Substitutions in a nanobody designed against an alpha/beta hydrolase

The target is an alpha/beta superfamily hydrolase from Gammaproteobacteria.

Target sequence: MTTTVCFAHGKESGPWGRKISALADVARQRGLAVMSPDYRFTMDPDERVAHLLGQHLPPGDNLILVGSSMGGYVSAVASGTLRPRGLFLLAPAVDIPGYPGDTTPRAGLTEVVHGWHDTIIPPETVVGWAQRHTVRLHLVDSEHTLTDHIEWLCRAFDAFLTETGAGKA

Starting nanobody sequence: QVQLQESGGGLVQAGGSLRLSCAASGTDLSSFLNGWYRQAPGKERELVAGISRSGNVIYADSVKSRFTISRDNAKNTVYLQMNSLKPEDTAVYYCAAFRSGRGVEFYWGQGTQVTVSS

All structures and effects on binding described here are computed predictions rather than measurements.

1. Q: Binder residues Ser52 and Ile58, in CDR2, both rest against target Phe41. Is predicted binding enhanced by p.Ser52Met with p.Ile58Leu? A: No, diminished. The variant has no reliably modelled position on the target. Methionine may crowd Phe41, but this trial cannot separate the two substitutions.

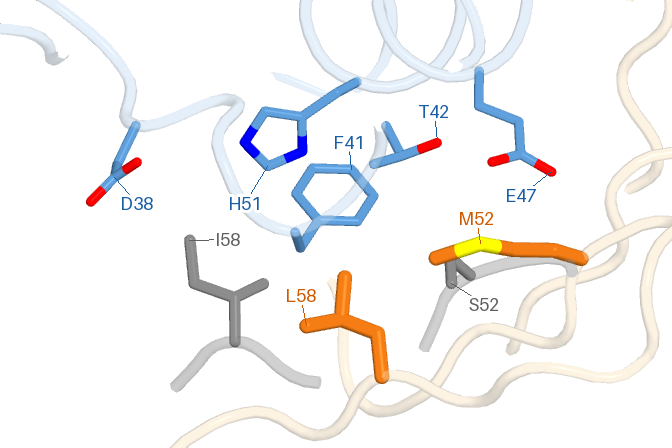
Substitutions p.Ser52Met and p.Ile58Leu, with old side chains in gray, new ones in orange and target residues, including Phe41, Glu47 and His51, in blue. Dashes in these pictures mark polar contacts in a single prediction; the discussion ignores those that don't recur across predictions.

2. Q: Binder Ile58 contacts target Phe41, and Ser100 in CDR3 contacts target Asp46 and Val49. Does p.Ile58Val with p.Ser100Ala weaken or strengthen predicted binding? A: It strengthens it, and both substitutions enter the running best. Each new residue keeps the same partners. Alanine may suit the nonpolar Val49 better than serine does, though either change could be responsible.

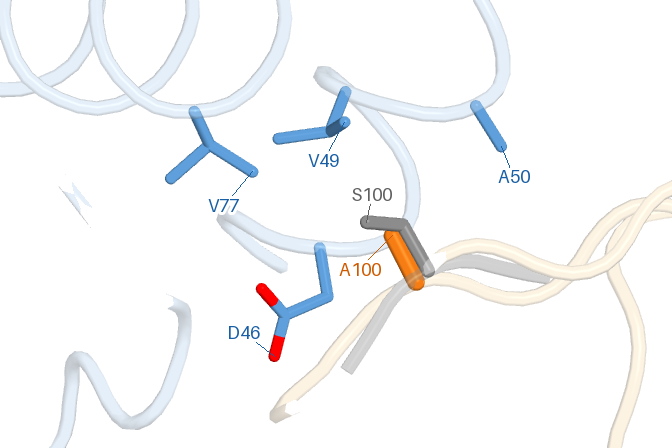
Substitution p.Ser100Ala with target Asp46, Val49 and Ala50.

3. Q: Binder Leu33, in CDR1, lies against target Phe41, Ala50 and His51, while binder Ala100 meets target Asp46 and Val49. State whether p.Leu33Ser with p.Ala100Arg is favourable or unfavourable for binding. A: Strongly unfavourable, as modelled. No dependable arrangement of the complex emerges. Lost hydrophobic contact at position 33, crowding by arginine, or both could be the cause.

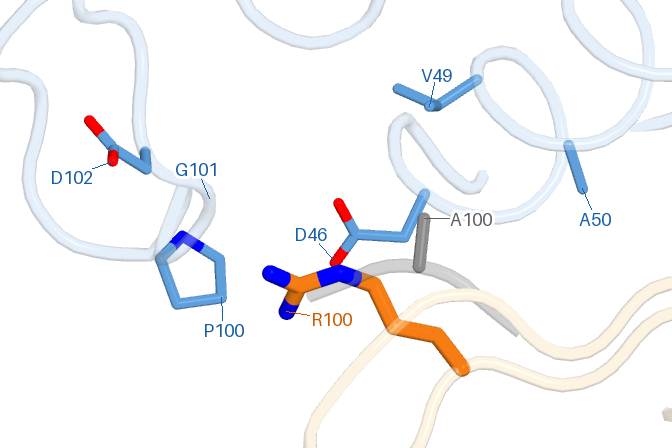
Substitution p.Ala100Arg with target Asp46, Val49 and Asp102.

4. Q: Binder Ser52 sits against target Phe41. Is the p.Ser52Thr variant a poorer binder than the running best? A: Yes, it is predicted to be far poorer, and its placement becomes uncertain. Threonine adds only a methyl group, which suggests that there is little room here for bulk or branching.

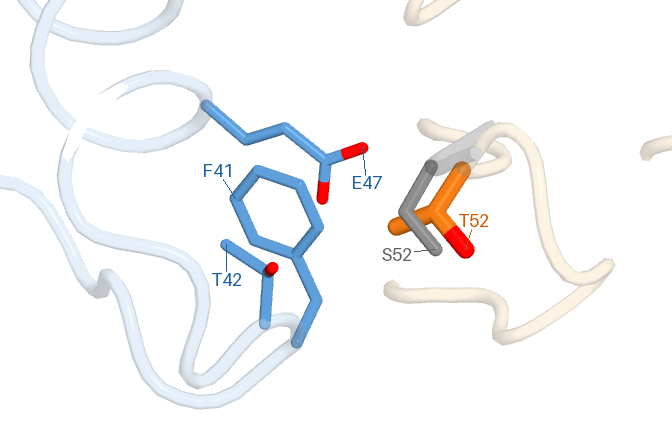
Substitution p.Ser52Thr with target Phe41, Thr42 and Glu47.

5. Q: Binder Val58 touches target Phe41. Is predicted binding enhanced by p.Val58Leu? A: No, essentially unaltered, so valine stays. Leucine also contacts Phe41, and either aliphatic side chain seems adequate beside the ring. This makes methionine the likelier source of the loss in trial 1.

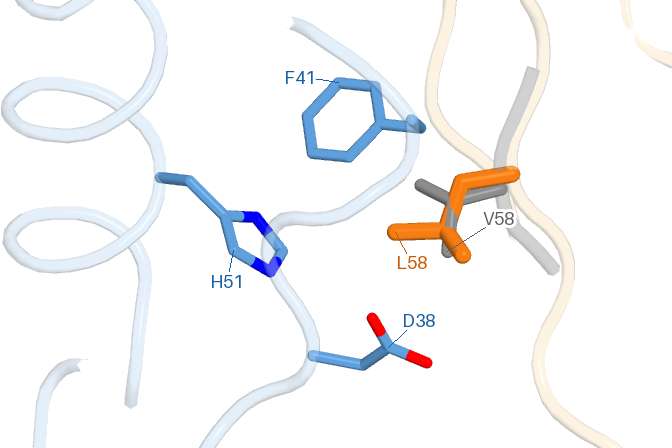
Substitution p.Val58Leu with target Asp38, Phe41 and His51.

6. Q: Binder Asn56, in CDR2, leans on target Phe41 and hydrogen-bonds to its backbone, while Arg102 in CDR3 grazes target Pro100. Does p.Asn56Tyr with p.Arg102His weaken or strengthen binding? A: It greatly weakens predicted binding, leaving no trustworthy binding geometry. Losing the asparagine's hydrogen bond is a plausible cause, although neither substitution is tested alone.

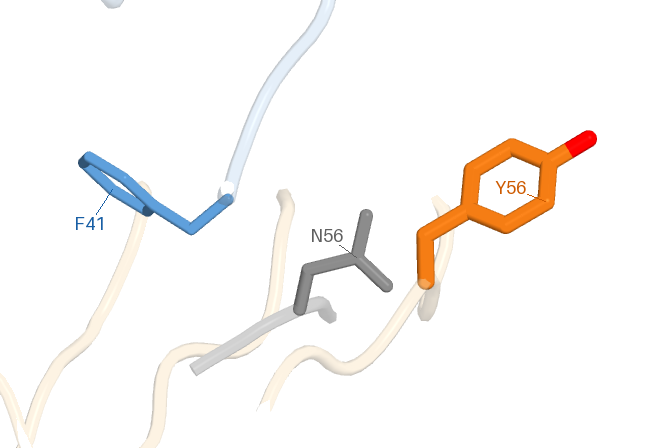
Substitution p.Asn56Tyr with target Phe41.

7. Q: In the binder's CDR2, Ser52 contacts target Phe41 and Ser54 only brushes target Glu47. State whether p.Ser52His with p.Ser54Leu is favourable or unfavourable for binding. A: Highly unfavourable in the prediction. The nanobody cannot be placed with confidence. Histidine, like methionine and threonine, may be too large for position 52, though Leu54 could contribute.

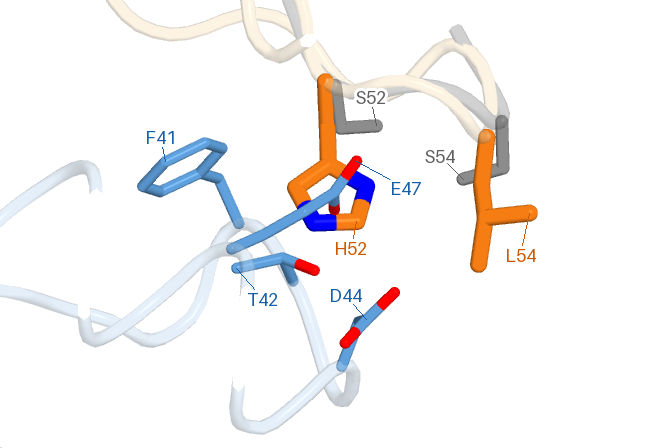
Substitutions p.Ser52His and p.Ser54Leu, laid onto the earlier design's pose, with target Phe41, Asp44 and Glu47.

8. Q: Binder Gly101, in CDR3, lightly touches the target's Asp46, Pro100, Gly101 and Asp102, and binder Arg102 skims target Pro100. Is the variant with p.Gly101Leu and p.Arg102Lys a poorer binder than the running best? A: Yes, it is expected to be much poorer. Its contacts are too uncertain to read. Lysine preserves the positive charge, so suspicion falls more on replacing the small, flexible glycine.

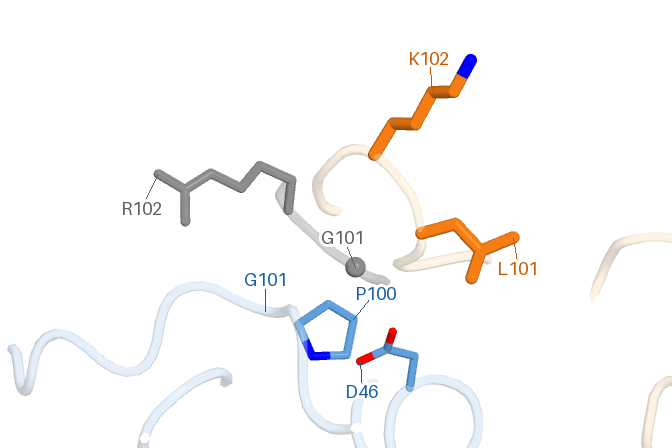
Substitutions p.Gly101Leu and p.Arg102Lys with the target's Asp46, Pro100 and Gly101.

9. Q: Binder Arg53, in CDR2, forms salt bridges with target Asp44 and Glu47, and also has a backbone hydrogen bond and close packing with Glu47. Is predicted binding enhanced by p.Arg53Asn? A: No, diminished. Asparagine retains the hydrogen bond and packing but loses the salt bridges. A positive charge therefore appears useful against this acidic patch.

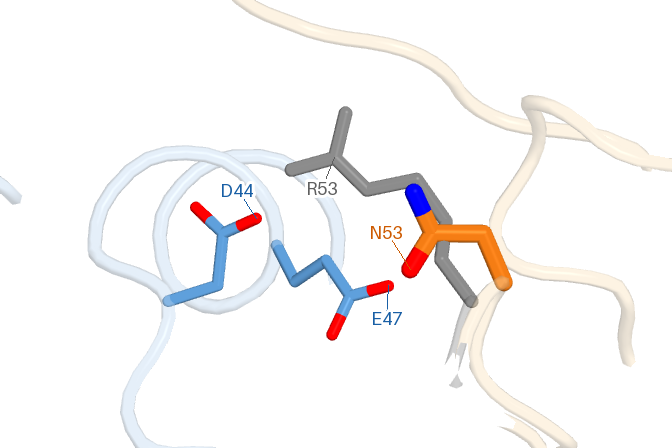
Substitution p.Arg53Asn with target Asp44 and Glu47.

10. Q: Binder Gly101 lies just within reach of target Asp46 and the target loop from Pro100 to Asp102. Does p.Gly101Asn weaken or strengthen binding? A: It sharply weakens computed binding, and no convincing complex results. With both leucine and asparagine faring badly, the position may lack space for a side chain or need a backbone shape that favours glycine.

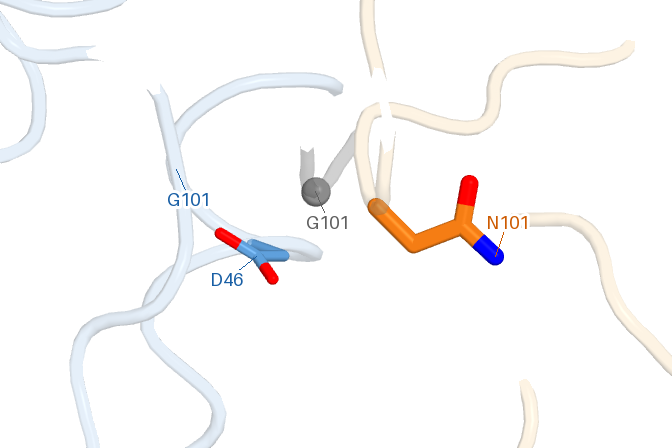
Substitution p.Gly101Asn with the target's Asp46 and Gly101.

11. Q: Binder Arg102 grazes target Pro100, and its CDR3 neighbour Gly103 has no consistent target contact. State whether p.Arg102Lys with p.Gly103Thr is favourable or unfavourable for binding. A: Favourable, as modelled, and both are carried forward. Lys102 still only grazes Pro100 and Thr103 finds no steady partner, so the contacts do not explain the gain. That lysine is tolerated here points again to Leu101 as the problem in trial 8.

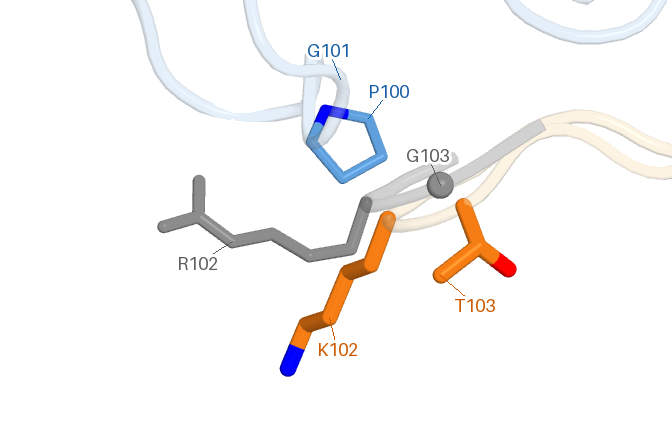
Substitutions p.Arg102Lys and p.Gly103Thr with the target's Pro100 and Gly101.

12. Q: In the binder's CDR3, Ala100 meets target Asp46 and Val49, and Phe106 rests on target Thr81. Is the variant with p.Ala100Ser and p.Phe106Trp a poorer binder than the running best? A: Yes, far poorer by prediction, with no well-defined binding mode. Restoring serine may undo the gain of trial 2, or tryptophan may be too bulky near Thr81.

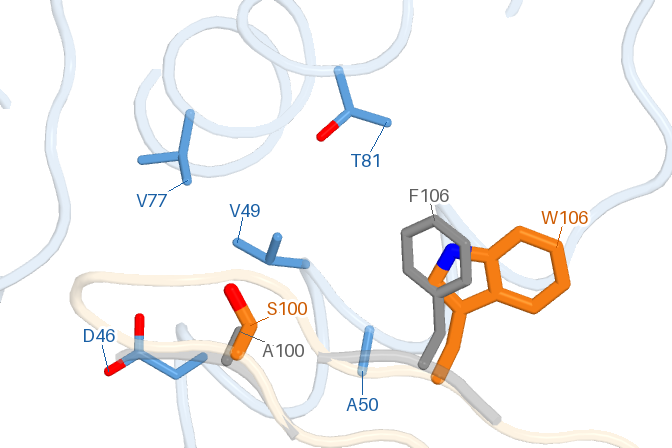
Substitutions p.Ala100Ser and p.Phe106Trp with target Asp46, Val49 and Thr81.

13. Q: Binder Val58 lies against target Phe41. Is predicted binding enhanced by p.Val58Tyr? A: No, greatly diminished. Tyrosine still contacts Phe41, so no lost partner accounts for the drop. Since leucine is tolerated, the site probably suits a moderate aliphatic group better than a large ring bearing a hydroxyl.

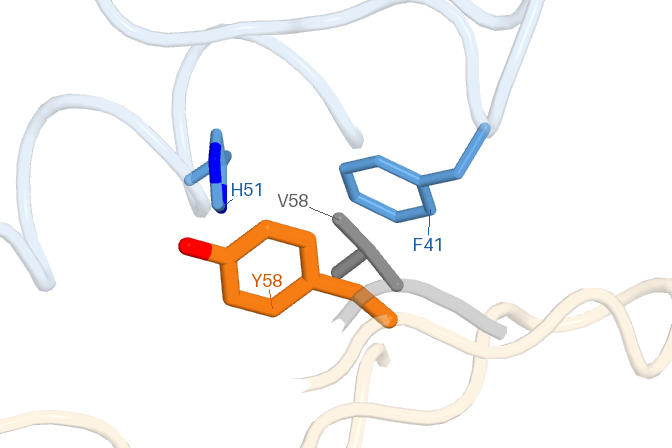
Substitution p.Val58Tyr with target Phe41 and His51.

14. Q: Binder Phe98, in CDR3, covers Ala50 and Gly54 on a target helix. Does p.Phe98Trp weaken or strengthen binding? A: It greatly weakens modelled binding. Tryptophan touches Ala50 and hydrogen-bonds to its backbone, but leaves Gly54. That glycine gains a contact with binder Phe106 and a backbone hydrogen bond with binder Tyr37. The larger ring may distort the fit by more than the added bonds can repay.

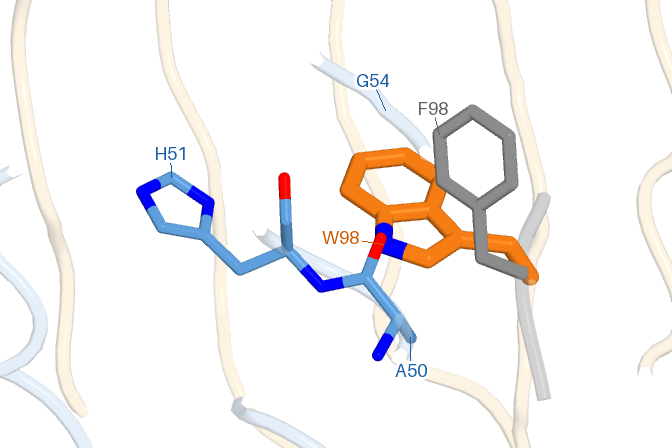
Substitution p.Phe98Trp with target Ala50, His51 and Gly54.

15. Q: Binder Leu33 nestles among target Phe41, Ala50 and His51. State whether p.Leu33Val is favourable or unfavourable for binding. A: It is predicted to be very unfavourable, and the nanobody has no secure placement. Valine is hydrophobic but shorter, so leucine's reach and shape probably matter. The serine variant in trial 3 fits that reading.

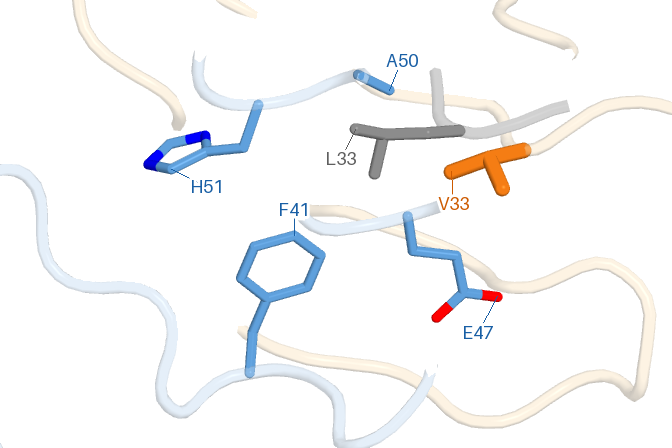
Substitution p.Leu33Val with target Phe41, Ala50 and His51.

16. Q: Binder Val104, in CDR3, contacts Leu53 on the target helix. Is the p.Val104Ile variant a poorer binder than the running best? A: No, it is predicted to be a better binder and becomes the running best. Isoleucine keeps the contact with Leu53, and its extra carbon may fill the space between these hydrophobic side chains more fully.

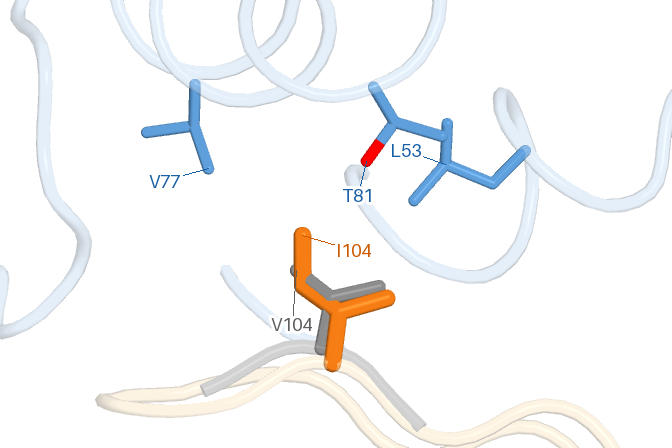
Substitution p.Val104Ile with target Leu53, Val77 and Thr81.

17. Q: Binder Phe98 lies across target Ala50 and Gly54. Is predicted binding enhanced by p.Phe98Val? A: Yes, enhanced, and valine is kept. It retains only Ala50, but binder Ile104 now also reaches target Val49 and Ala50. Binder Ala100 trades target Val49 for Glu47, and binder Leu33 loses target His51. A smaller residue may let CDR3 settle better against the helix, consistent with the loss from tryptophan.

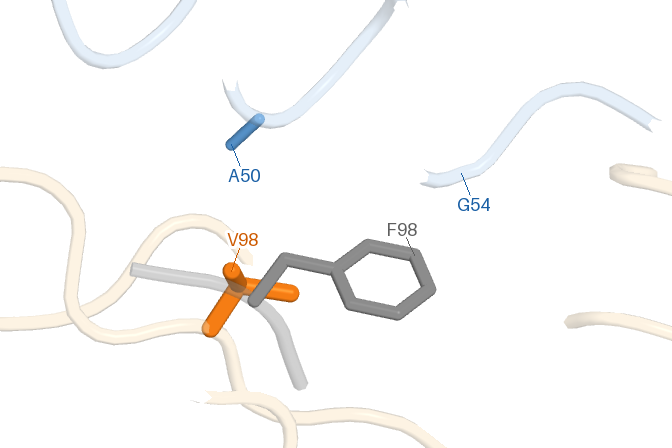
Substitution p.Phe98Val with target Ala50 and Gly54.

18. Q: Binder Val98 touches target Ala50, and binder Phe106 now lies on target Leu53 and Gly54. Does p.Val98Leu with p.Phe106Gln weaken or strengthen binding? A: It strengthens predicted binding, and both are kept. Leu98 stays on Ala50, while Gln106 only brushes target Leu53 and Thr81. Binder Leu33 picks up target Glu47 and His51, and framework Arg45 meets target His56. Binder Arg53 and Ala100 stop packing against Glu47, and binder Ile104 leaves target Val49. The gain may reflect this wider resettling and cannot be assigned to either substitution.

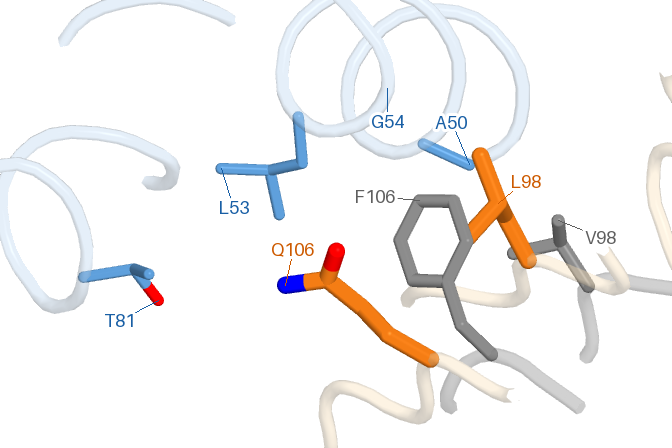
Substitutions p.Val98Leu and p.Phe106Gln with target Ala50, Leu53, Gly54 and Thr81.

The overall best design comes from trial 18 and is predicted to bind far better than the start, with a confidently modelled interface. Relative to the start, it carries p.Ile58Val, p.Phe98Leu, p.Ser100Ala, p.Arg102Lys, p.Gly103Thr, p.Val104Ile and p.Phe106Gln.

Final nanobody sequence: QVQLQESGGGLVQAGGSLRLSCAASGTDLSSFLNGWYRQAPGKERELVAGISRSGNVVYADSVKSRFTISRDNAKNTVYLQMNSLKPEDTAVYYCAALRAGKTIEQYWGQGTQVTVSS

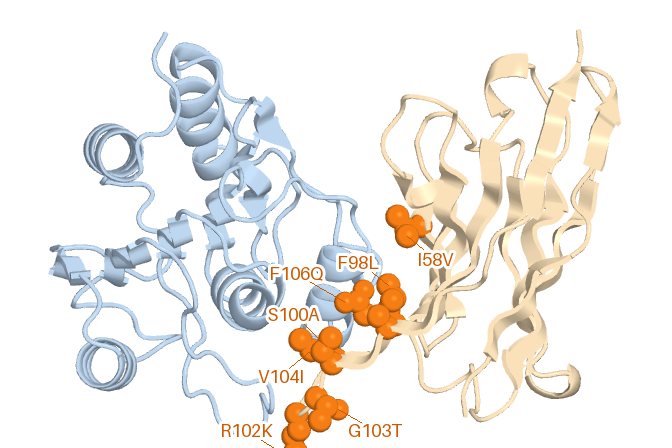
The whole final complex, with the target in pale blue, the binder in pale orange and side chains that differ from the start as orange spheres.

The predictions favour a binder that surrounds target Phe41 and fits closely along the helix from Asp46 to Gly54. Around Phe41, they favour the binder's Leu33, a small Ser52, a hydrogen-bonding Asn56 and an aliphatic residue such as valine or leucine at 58. A positive Arg53 suits target Asp44 and Glu47. Along the helix, they favour nonpolar binder side chains of modest size: leucine or valine at 98 against target Ala50, isoleucine at 104 against target Leu53, and probably alanine at 100 against target Asp46 and Val49. The binder's framework completes the interface, with Tyr37 on target Gly54, and Glu44 and Arg45 on target His56.

In the binder, the predictions argue against enlarging Ser52, replacing Gly101, shortening Leu33, removing the charge at 53, or placing large aromatic rings at 58 or 98.